# Fitting an antibody to a helical surface of SRSF11

A surface that mixes exposed hydrocarbon with charged side chains and backbone polar groups poses a chemical problem: a binder must cover the greasy parts without stranding polar atoms away from water. Here that surface belongs to a segment of human serine/arginine-rich splicing factor 11 (SRSF11), and the binder is an antibody Fv. All structures and binding changes come from computational prediction, not measurement.

Target sequence: EVIQVTNVSPSASSEQMRTLFGFLGKIDELRLFPPDDSPLPVSSRVCFVKFHDPDSAVVAQHLTNTVFVDRALIVVPYAEG

Starting antibody: VH: QVQLVESGGGVVQPGRSLRLSCAASGFTFSRYAMHWVRQAPGKGLEWVAIITFRGYNEWYADSVKGRFTISRDNSKNTLYLQMNGLRAEDTAVYYCAKDQYMAGFDYWGQGTLVTVSS VL: EIVLTQSPDFQSVTPKEKVTITCRASQSIGSWLHWYQQKPDQSPKLLIKYASRSFSGVPSRFSGSGSGTDFTLTINSLEAEDAAAYYCHQNYKYPWTFGPGTKVDIK

Predicted starting complex, target first:
């Protein structure tokens, strides 16, 4: 099951996102946009996380409104996983 | 209110084993990663291990890898640390700590003392 | 491994005066640094998260600043109950590490 995470601080790399969402369960795939090596200055990032266990994706949505770094995350299900 | 209570510490000889427990209450235990952090007498804090919500992933400090096993039972709201092959340098107060989604360890137990001496 | 150092090791400070504690990381850790207070014979308590954000219930006299490699914890008017050891902690990269601590006493 896949989640979409928005309002991610540009100071959070894919490593930090993998660590945070890894607390919820085993991650099969994680993609951060723009990627870690992008030179683009952005005000926020978007992350997609595919969990091994779909129950992890349900629990992960409870992180909505949790402040991570400097702003509250928005965590929603992503239908096209 | 959040409470974490460690138990199982004591005096043991080198090479022996000990199992620590941490009873959690006042929060939804299964929604948080949990850690062990230790402190040798008169010394600073040392991170020991982490376990994720469902217990599928664990990581360890190099000083304990292969000897210690972190585990949890979410039905009993309890965190464990199995310590095998204990050494004098493992002597410390062991704290369990709640991870606030990488915003630091927001709650700690009172600690349990493990003394490894002959 | 990211090594954290703290300065000074020990301070004895007159009540109401300002206390400054520094933490330096061996590589950039952004703002992934947290501060803890440990009073004698007690467990640690979280004071400051993400370098500069106060944890719930922490008195306003405590503040944190810095990013990258250099971080500061400030107590702007020391109270008697602030006598404690103070530790910085990084969770930027495994293994997570703590600084060696700074003891603050009342004098």
């Amino acid at each position: 099951e896949v989640i979409q995470v928005t309002n991610v601080s540009p100071s959070a790399s894919s490593e930090q996102m993998r660590t945070l969402f890894g607390f919820l369960g085993k991650i099969d795939e994680l993609r951060l946009f723009p990627p870690d090596d992008s030179p683009l200055p952005v005000s926020s990032r978007v992350c997609f996380v595919k969990f091994h266990d779909p129950d992890s994706a349900v629990v992960a949505q409870h992180l909505t409104n949790t402040v991570f770094v400097d702003r509250a995350l928005i965590v929603v299900p992503y239908a096209e996983g | 209110q959040v409470q974490l209570v460690e138990s199982g510490g004591g005096v043991v000889q080198p090479g022996r084993s000990l199992r620590l427990s941490c009873a959690a209450s006042g929060f939804t235990f299964s929604r948080y990663a949990m850690h062990w952090v230790r402190q040798a007498p008169g010394k600073g804090l040392e991170w020991v291990a982490i376990i994720t919500f469902r217990g599928y992933n664990e990581w360890y400090a190099d000083s304990v890898k292969g000897r210690f096993t972190i585990s949890r039972d979410n039905s009993k709201n309890t965190l464990y640390l199995q310590m095998n092959g204990l050494r004098a340098e493992d002597t410390a107060v062991y704290y369990c700590a709640k991870d606030q989604y990488m915003a630091g360890f927001d709650y700690w137990g009172q600690g349990t003392l493990v003394t490894v001496s002959s | 491994e990211i090594v954290l150092t703290q300065s000074p090791d020990f301070q004895s400070v007159t009540p109401k005066e300002k206390v400054t504690i520094t933490c330096r990381a061996s590589q950039s850790i952004g703002s992934w640094l947290h501060w803890y207070q440990q009073k004698p014979d007690q467990s640690p308590k979280l004071l400051i998260k993400y370098a500069s954000r106060s944890f719930s219930g922490v008195p306003s006299r405590f503040s944190g600043s810095g990013s990258g490699t250099d971080f500061t914890l400030t107590i702007n008017s020391l109270e008697a109950e602030d006598a404690a050891a103070y530790y910085c902690h990084q969770n930027y990269k495994y293994p997570w590490t703590f600084g060696p601590g700074t003891k603050v006493d009342i004098k």

Numbering runs sequentially along each chain, not by an antibody convention. Each mutant is compared with the parent sequence, meaning the best design so far.

## Light Y92N

Light Tyr92, in CDR-L3, becomes a smaller asparagine. Its contacts are unknown because the starting antibody cannot be placed reliably on the target. Under Y92N, the interface is predicted to become weaker. The mutant has no reliable placement either, so contacts cannot explain the loss. Tyrosine stays.

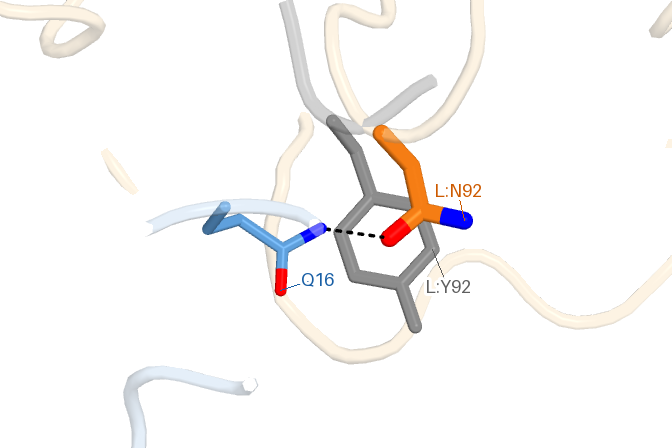
Light Y92N near target Gln16, with the old side chain gray, the new one orange and the target's residues blue. The close-ups each come from a single predicted structure, whose polar contacts are dashed; the description keeps to bonds found in a majority of the models.

## Heavy Y56N

The same exchange is made at heavy Tyr56 in CDR-H2, whose contacts are likewise unknown. Predicted binding under Y56N is improved. The complex now takes a definite arrangement, with heavy Asn56 grazing target Leu24, Gly25 and Ser56. A compact amide may fit where a ring is crowded. This mutant becomes the parent sequence.

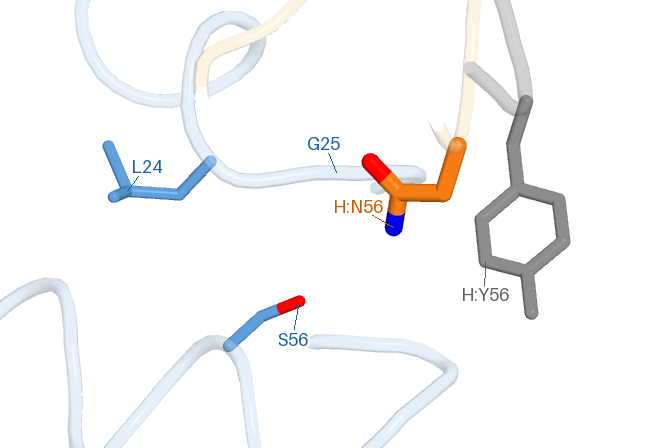
Heavy Y56N with target Leu24, Gly25 and Ser56.

## Heavy T52E

Heavy Thr52, in CDR-H2, rests against target Phe23 and is changed to glutamate. Computed against the parent sequence, T52E is probably negative for binding. The contact persists and heavy Asn57 reaches target Lys26, while light Tyr50 trades its hydrogen bond to the target's Val69 backbone for one to Ser11. A longer, charged side chain may sit poorly beside the ring. Threonine stays.

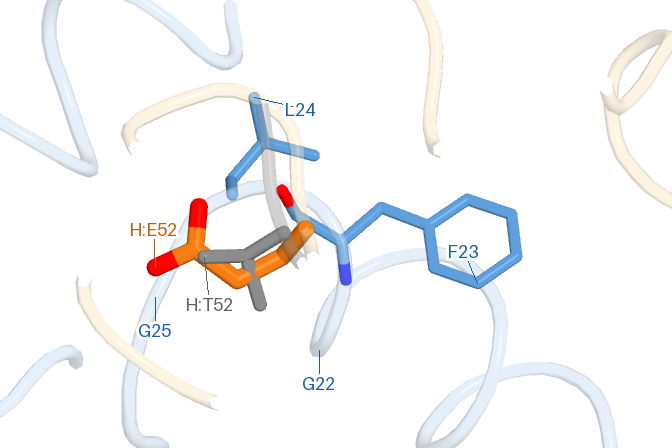
Heavy T52E with target Gly22, Phe23, Leu24 and Gly25.

## Light Y50R

Arginine replaces light Tyr50, a CDR-L2 residue that lies against target Val69 and hydrogen-bonds to its backbone. With Y50R, affinity is expected to decrease sharply. No dependable binding arrangement remains, perhaps because a flexible cation covers valine less well than a ring does. The mutation is dropped.

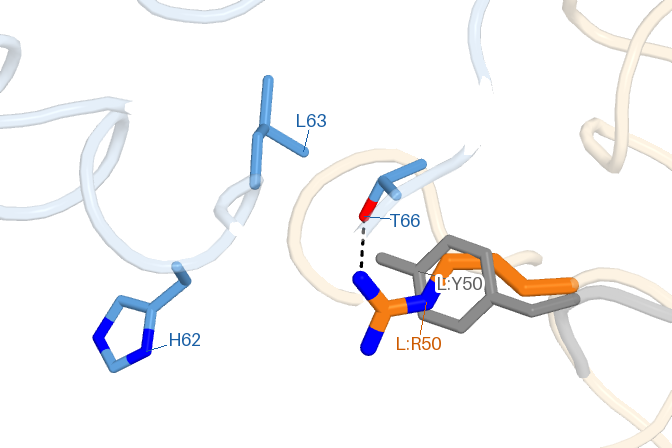
Light Y50R, with the old binder laid onto the new pose, near target His62, Leu63 and Thr66.

## Heavy T52V

Consider heavy T52V, which swaps a hydroxyl for a methyl in the threonine touching target Phe23. Relative to the parent sequence, predicted affinity is lowered. Valine still meets that ring and is similar in size, suggesting that the hydroxyl matters. Threonine is retained.

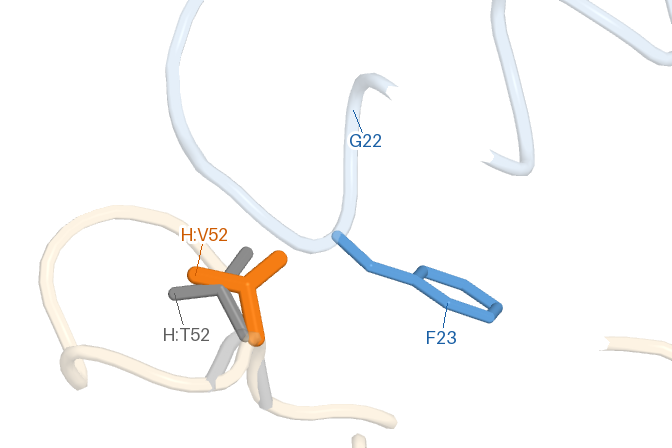
Heavy T52V with target Gly22 and Phe23.

## Heavy T52M

Heavy Thr52, against target Phe23, next becomes a long, nonpolar methionine. When T52M is introduced, the modelled complex is much weaker. The antibody loses its defined placement, plausibly because there is too little room for the side chain. The parent sequence stands.

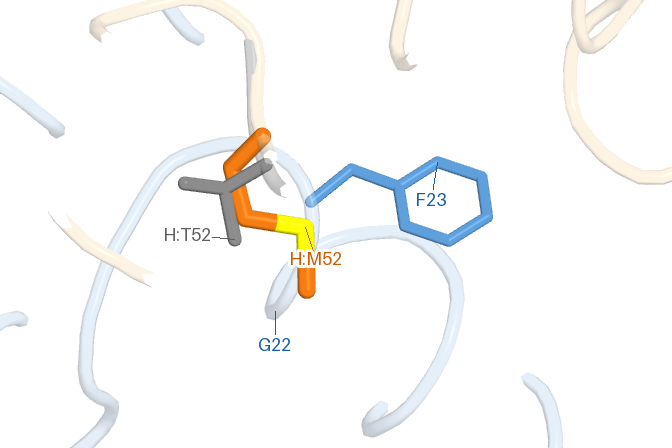
Heavy T52M with target Gly22 and Phe23.

## Light W96R

Light Trp96 in CDR-L3, which only brushes target Thr19 and Phe23, becomes arginine. Under W96R, the interface is predicted to become far weaker. The mutant cannot be positioned with confidence. Despite its slight contact, the indole may support neighbouring loops in a way arginine cannot. Tryptophan stays.

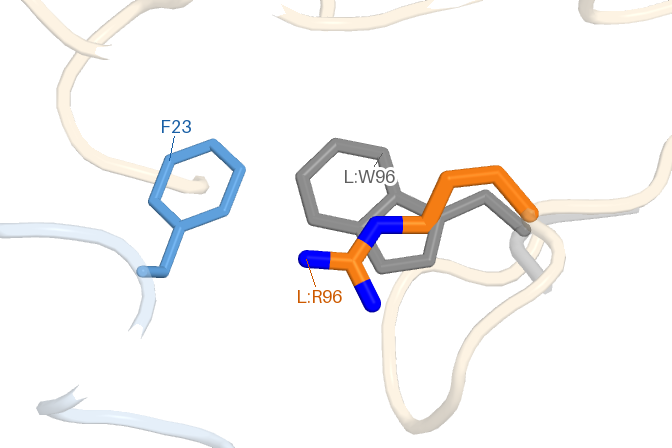
Light W96R, with the old binder laid onto the new pose, near target Phe23.

## Heavy T52S

This mutation removes the methyl from heavy Thr52, which contacts target Phe23. Predicted binding under T52S is greatly improved. Serine keeps that contact, heavy Asn56 gains a hydrogen bond to the target's Leu24 backbone, and heavy Asn57 bonds to the target's Gly22 backbone and meets Gly25. Heavy Arg54 loses its salt bridge to target Asp53, and heavy Tyr101 leaves target Leu63.

A small hydroxyl side chain probably lets CDR-H2 settle against the target backbone, a reading that also fits glutamate, valine and methionine. T52S joins Y56N in the parent sequence.

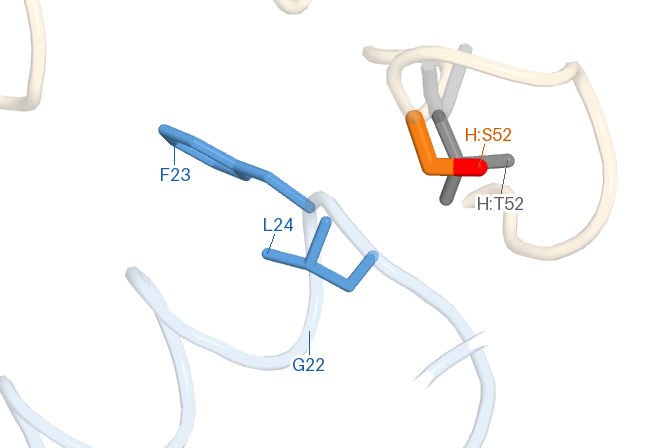
Heavy T52S with target Gly22, Phe23 and Leu24.

## Light N91F

Light Asn91, in CDR-L3, has no consistent target contact and is changed to phenylalanine. Computed against the parent sequence, N91F is roughly flat for binding. The ring skims target Gln16 and Thr19. Heavy Phe53 reaches target Leu63, heavy Arg54 regains its salt bridge, and heavy Asn57 hydrogen-bonds to target Lys26. Why these additions bring no clear benefit is not evident. Asparagine stays.

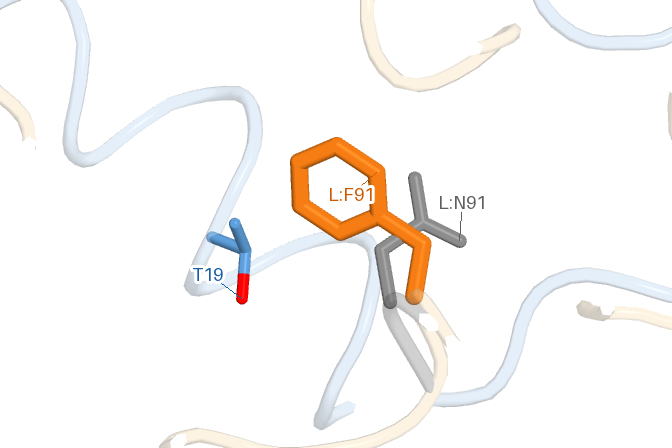
Light N91F with target Thr19.

## Heavy R54N

Asparagine replaces heavy Arg54 of CDR-H2, which hydrogen-bonds to the target's Ser56 and Leu24 backbone and leans on its Val59. With R54N, affinity is expected to decrease. The shorter residue only grazes target Val59, and heavy Asn56, Asn57 and Trp59 each lose a contact. New packing on target Leu63 and Thr19 apparently cannot compensate, so arginine's reach may steady the loop. It is retained.

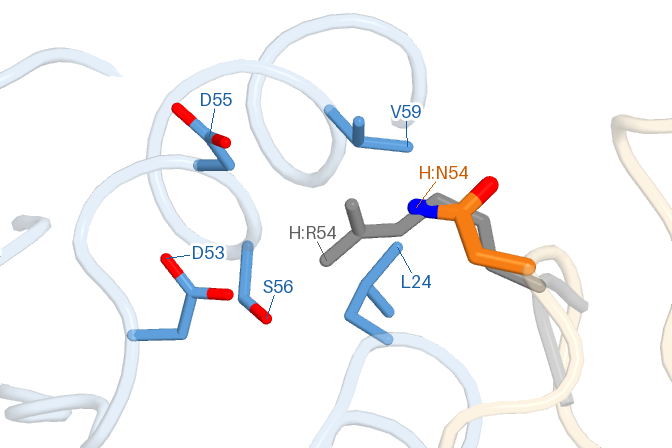
Heavy R54N with target Leu24, Asp53, Asp55, Ser56 and Val59.

## Light N91Y

Consider light N91Y, which puts tyrosine where asparagine has no lasting target partner. Relative to the parent sequence, predicted affinity is raised. Light Tyr91 brushes target Gln16, Thr19 and Phe23, and heavy Phe53 meets target Leu63. Phenylalanine also produces that last contact, so the advantage presumably involves the hydroxyl, though the contacts do not show how. N91Y is carried forward.

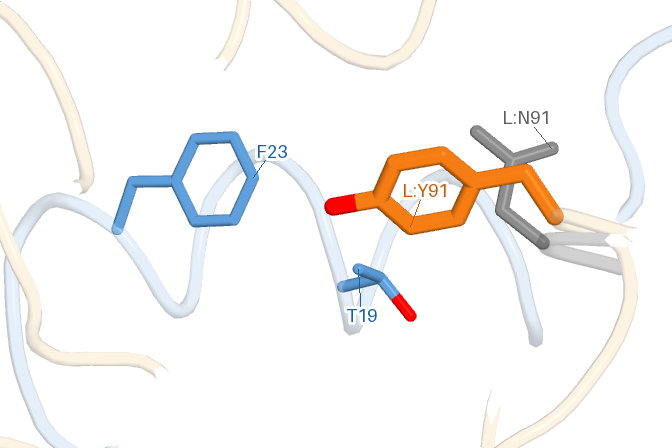
Light N91Y with target Thr19 and Phe23.

## Heavy M102Y

Heavy Met102, in CDR-H3, nestles among target Gln16, Thr19, Leu20, Phe23 and Phe68. When M102Y is introduced, the modelled complex is much weaker. No trustworthy placement emerges, and a rigid ring is probably too bulky for this largely nonpolar hollow. Methionine stays.

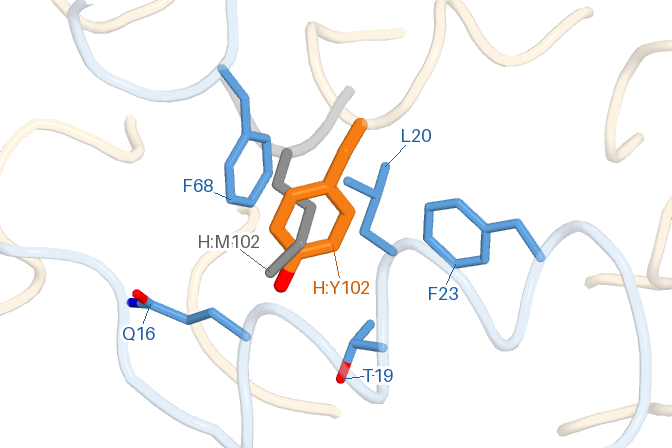
Heavy M102Y with target Gln16, Thr19, Leu20, Phe23 and Phe68.

## Heavy M102Q

In the same hollow, heavy Met102 becomes glutamine, similar in length but polar. Under M102Q, the interface is predicted to become far weaker. Glutamine hydrogen-bonds to the target's Gln16 backbone and still touches its Thr19, Phe23 and Phe68, but not Leu20. Heavy Phe53 and Arg54 also lose packing. The new bond probably fails to repay the cost of burying an amide. The mutation is dropped.

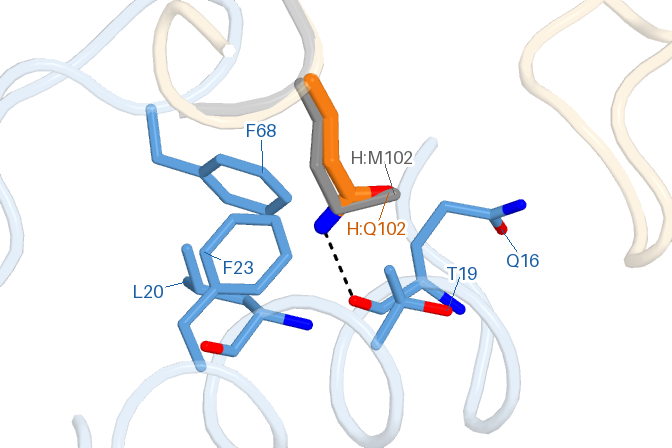
Heavy M102Q with target Gln16, Thr19, Leu20, Phe23 and Phe68.

## Light W96N

Light Trp96, now resting against target Thr19, becomes asparagine. With W96N, affinity is expected to decrease. Asparagine finds no steady target partner. Light Tyr94 picks up target Thr19, while heavy Arg54 loses packing and heavy Asn56 loses its bond to target Ser56. As with arginine, removing the indole may leave nearby loops less supported. Tryptophan is retained.

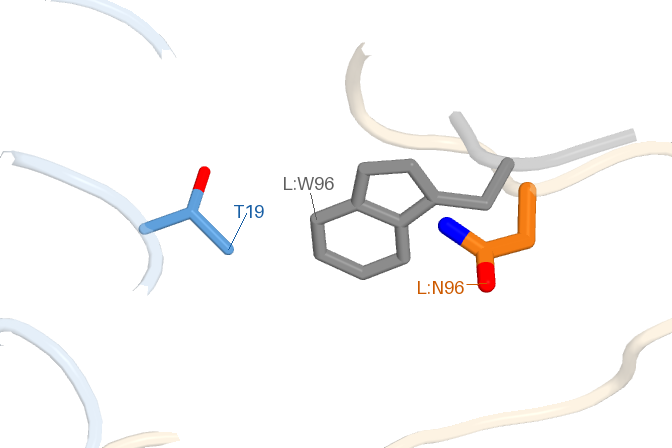
Light W96N with target Thr19.

## The resulting antibody

The best design carries heavy Y56N, heavy T52S and light N91Y. It is predicted to bind far better than the start, with a confidently modelled interface.

Final sequence: VH: QVQLVESGGGVVQPGRSLRLSCAASGFTFSRYAMHWVRQAPGKGLEWVAIISFRGNNEWYADSVKGRFTISRDNSKNTLYLQMNGLRAEDTAVYYCAKDQYMAGFDYWGQGTLVTVSS VL: EIVLTQSPDFQSVTPKEKVTITCRASQSIGSWLHWYQQKPDQSPKLLIKYASRSFSGVPSRFSGSGSGTDFTLTINSLEAEDAAAYYCHQYYKYPWTFGPGTKVDIK

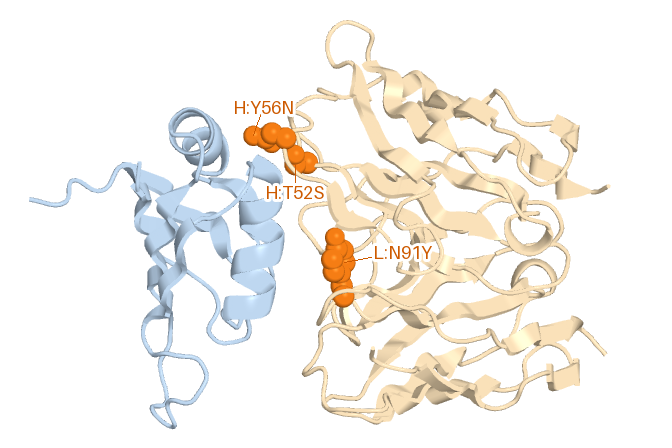
The final complex, with the target pale blue, the binder pale orange and side chains that differ from the start as orange spheres.

## What this target wants

The predictions favor enclosing target Phe23, chiefly with CDR-H2 and CDR-H3. Heavy 102 suits a flexible, nonpolar methionine, and heavy 52 a small serine. At the polar rim, asparagines at heavy 56 and 57 bond to the target backbone, while a long arginine at heavy 54 reaches target Asp53.

On the light chain, the predictions favor aromatics: Tyr50 against target Val69, Tyr92 against target Gln16, and Tyr91 and Trp96 near target Thr19. They disfavor bulk or loss of the hydroxyl at heavy 52, tyrosine at heavy 56, a ring or amide at heavy 102, a short amide at heavy 54 or light 92 or 96, and arginine at light 50 or 96.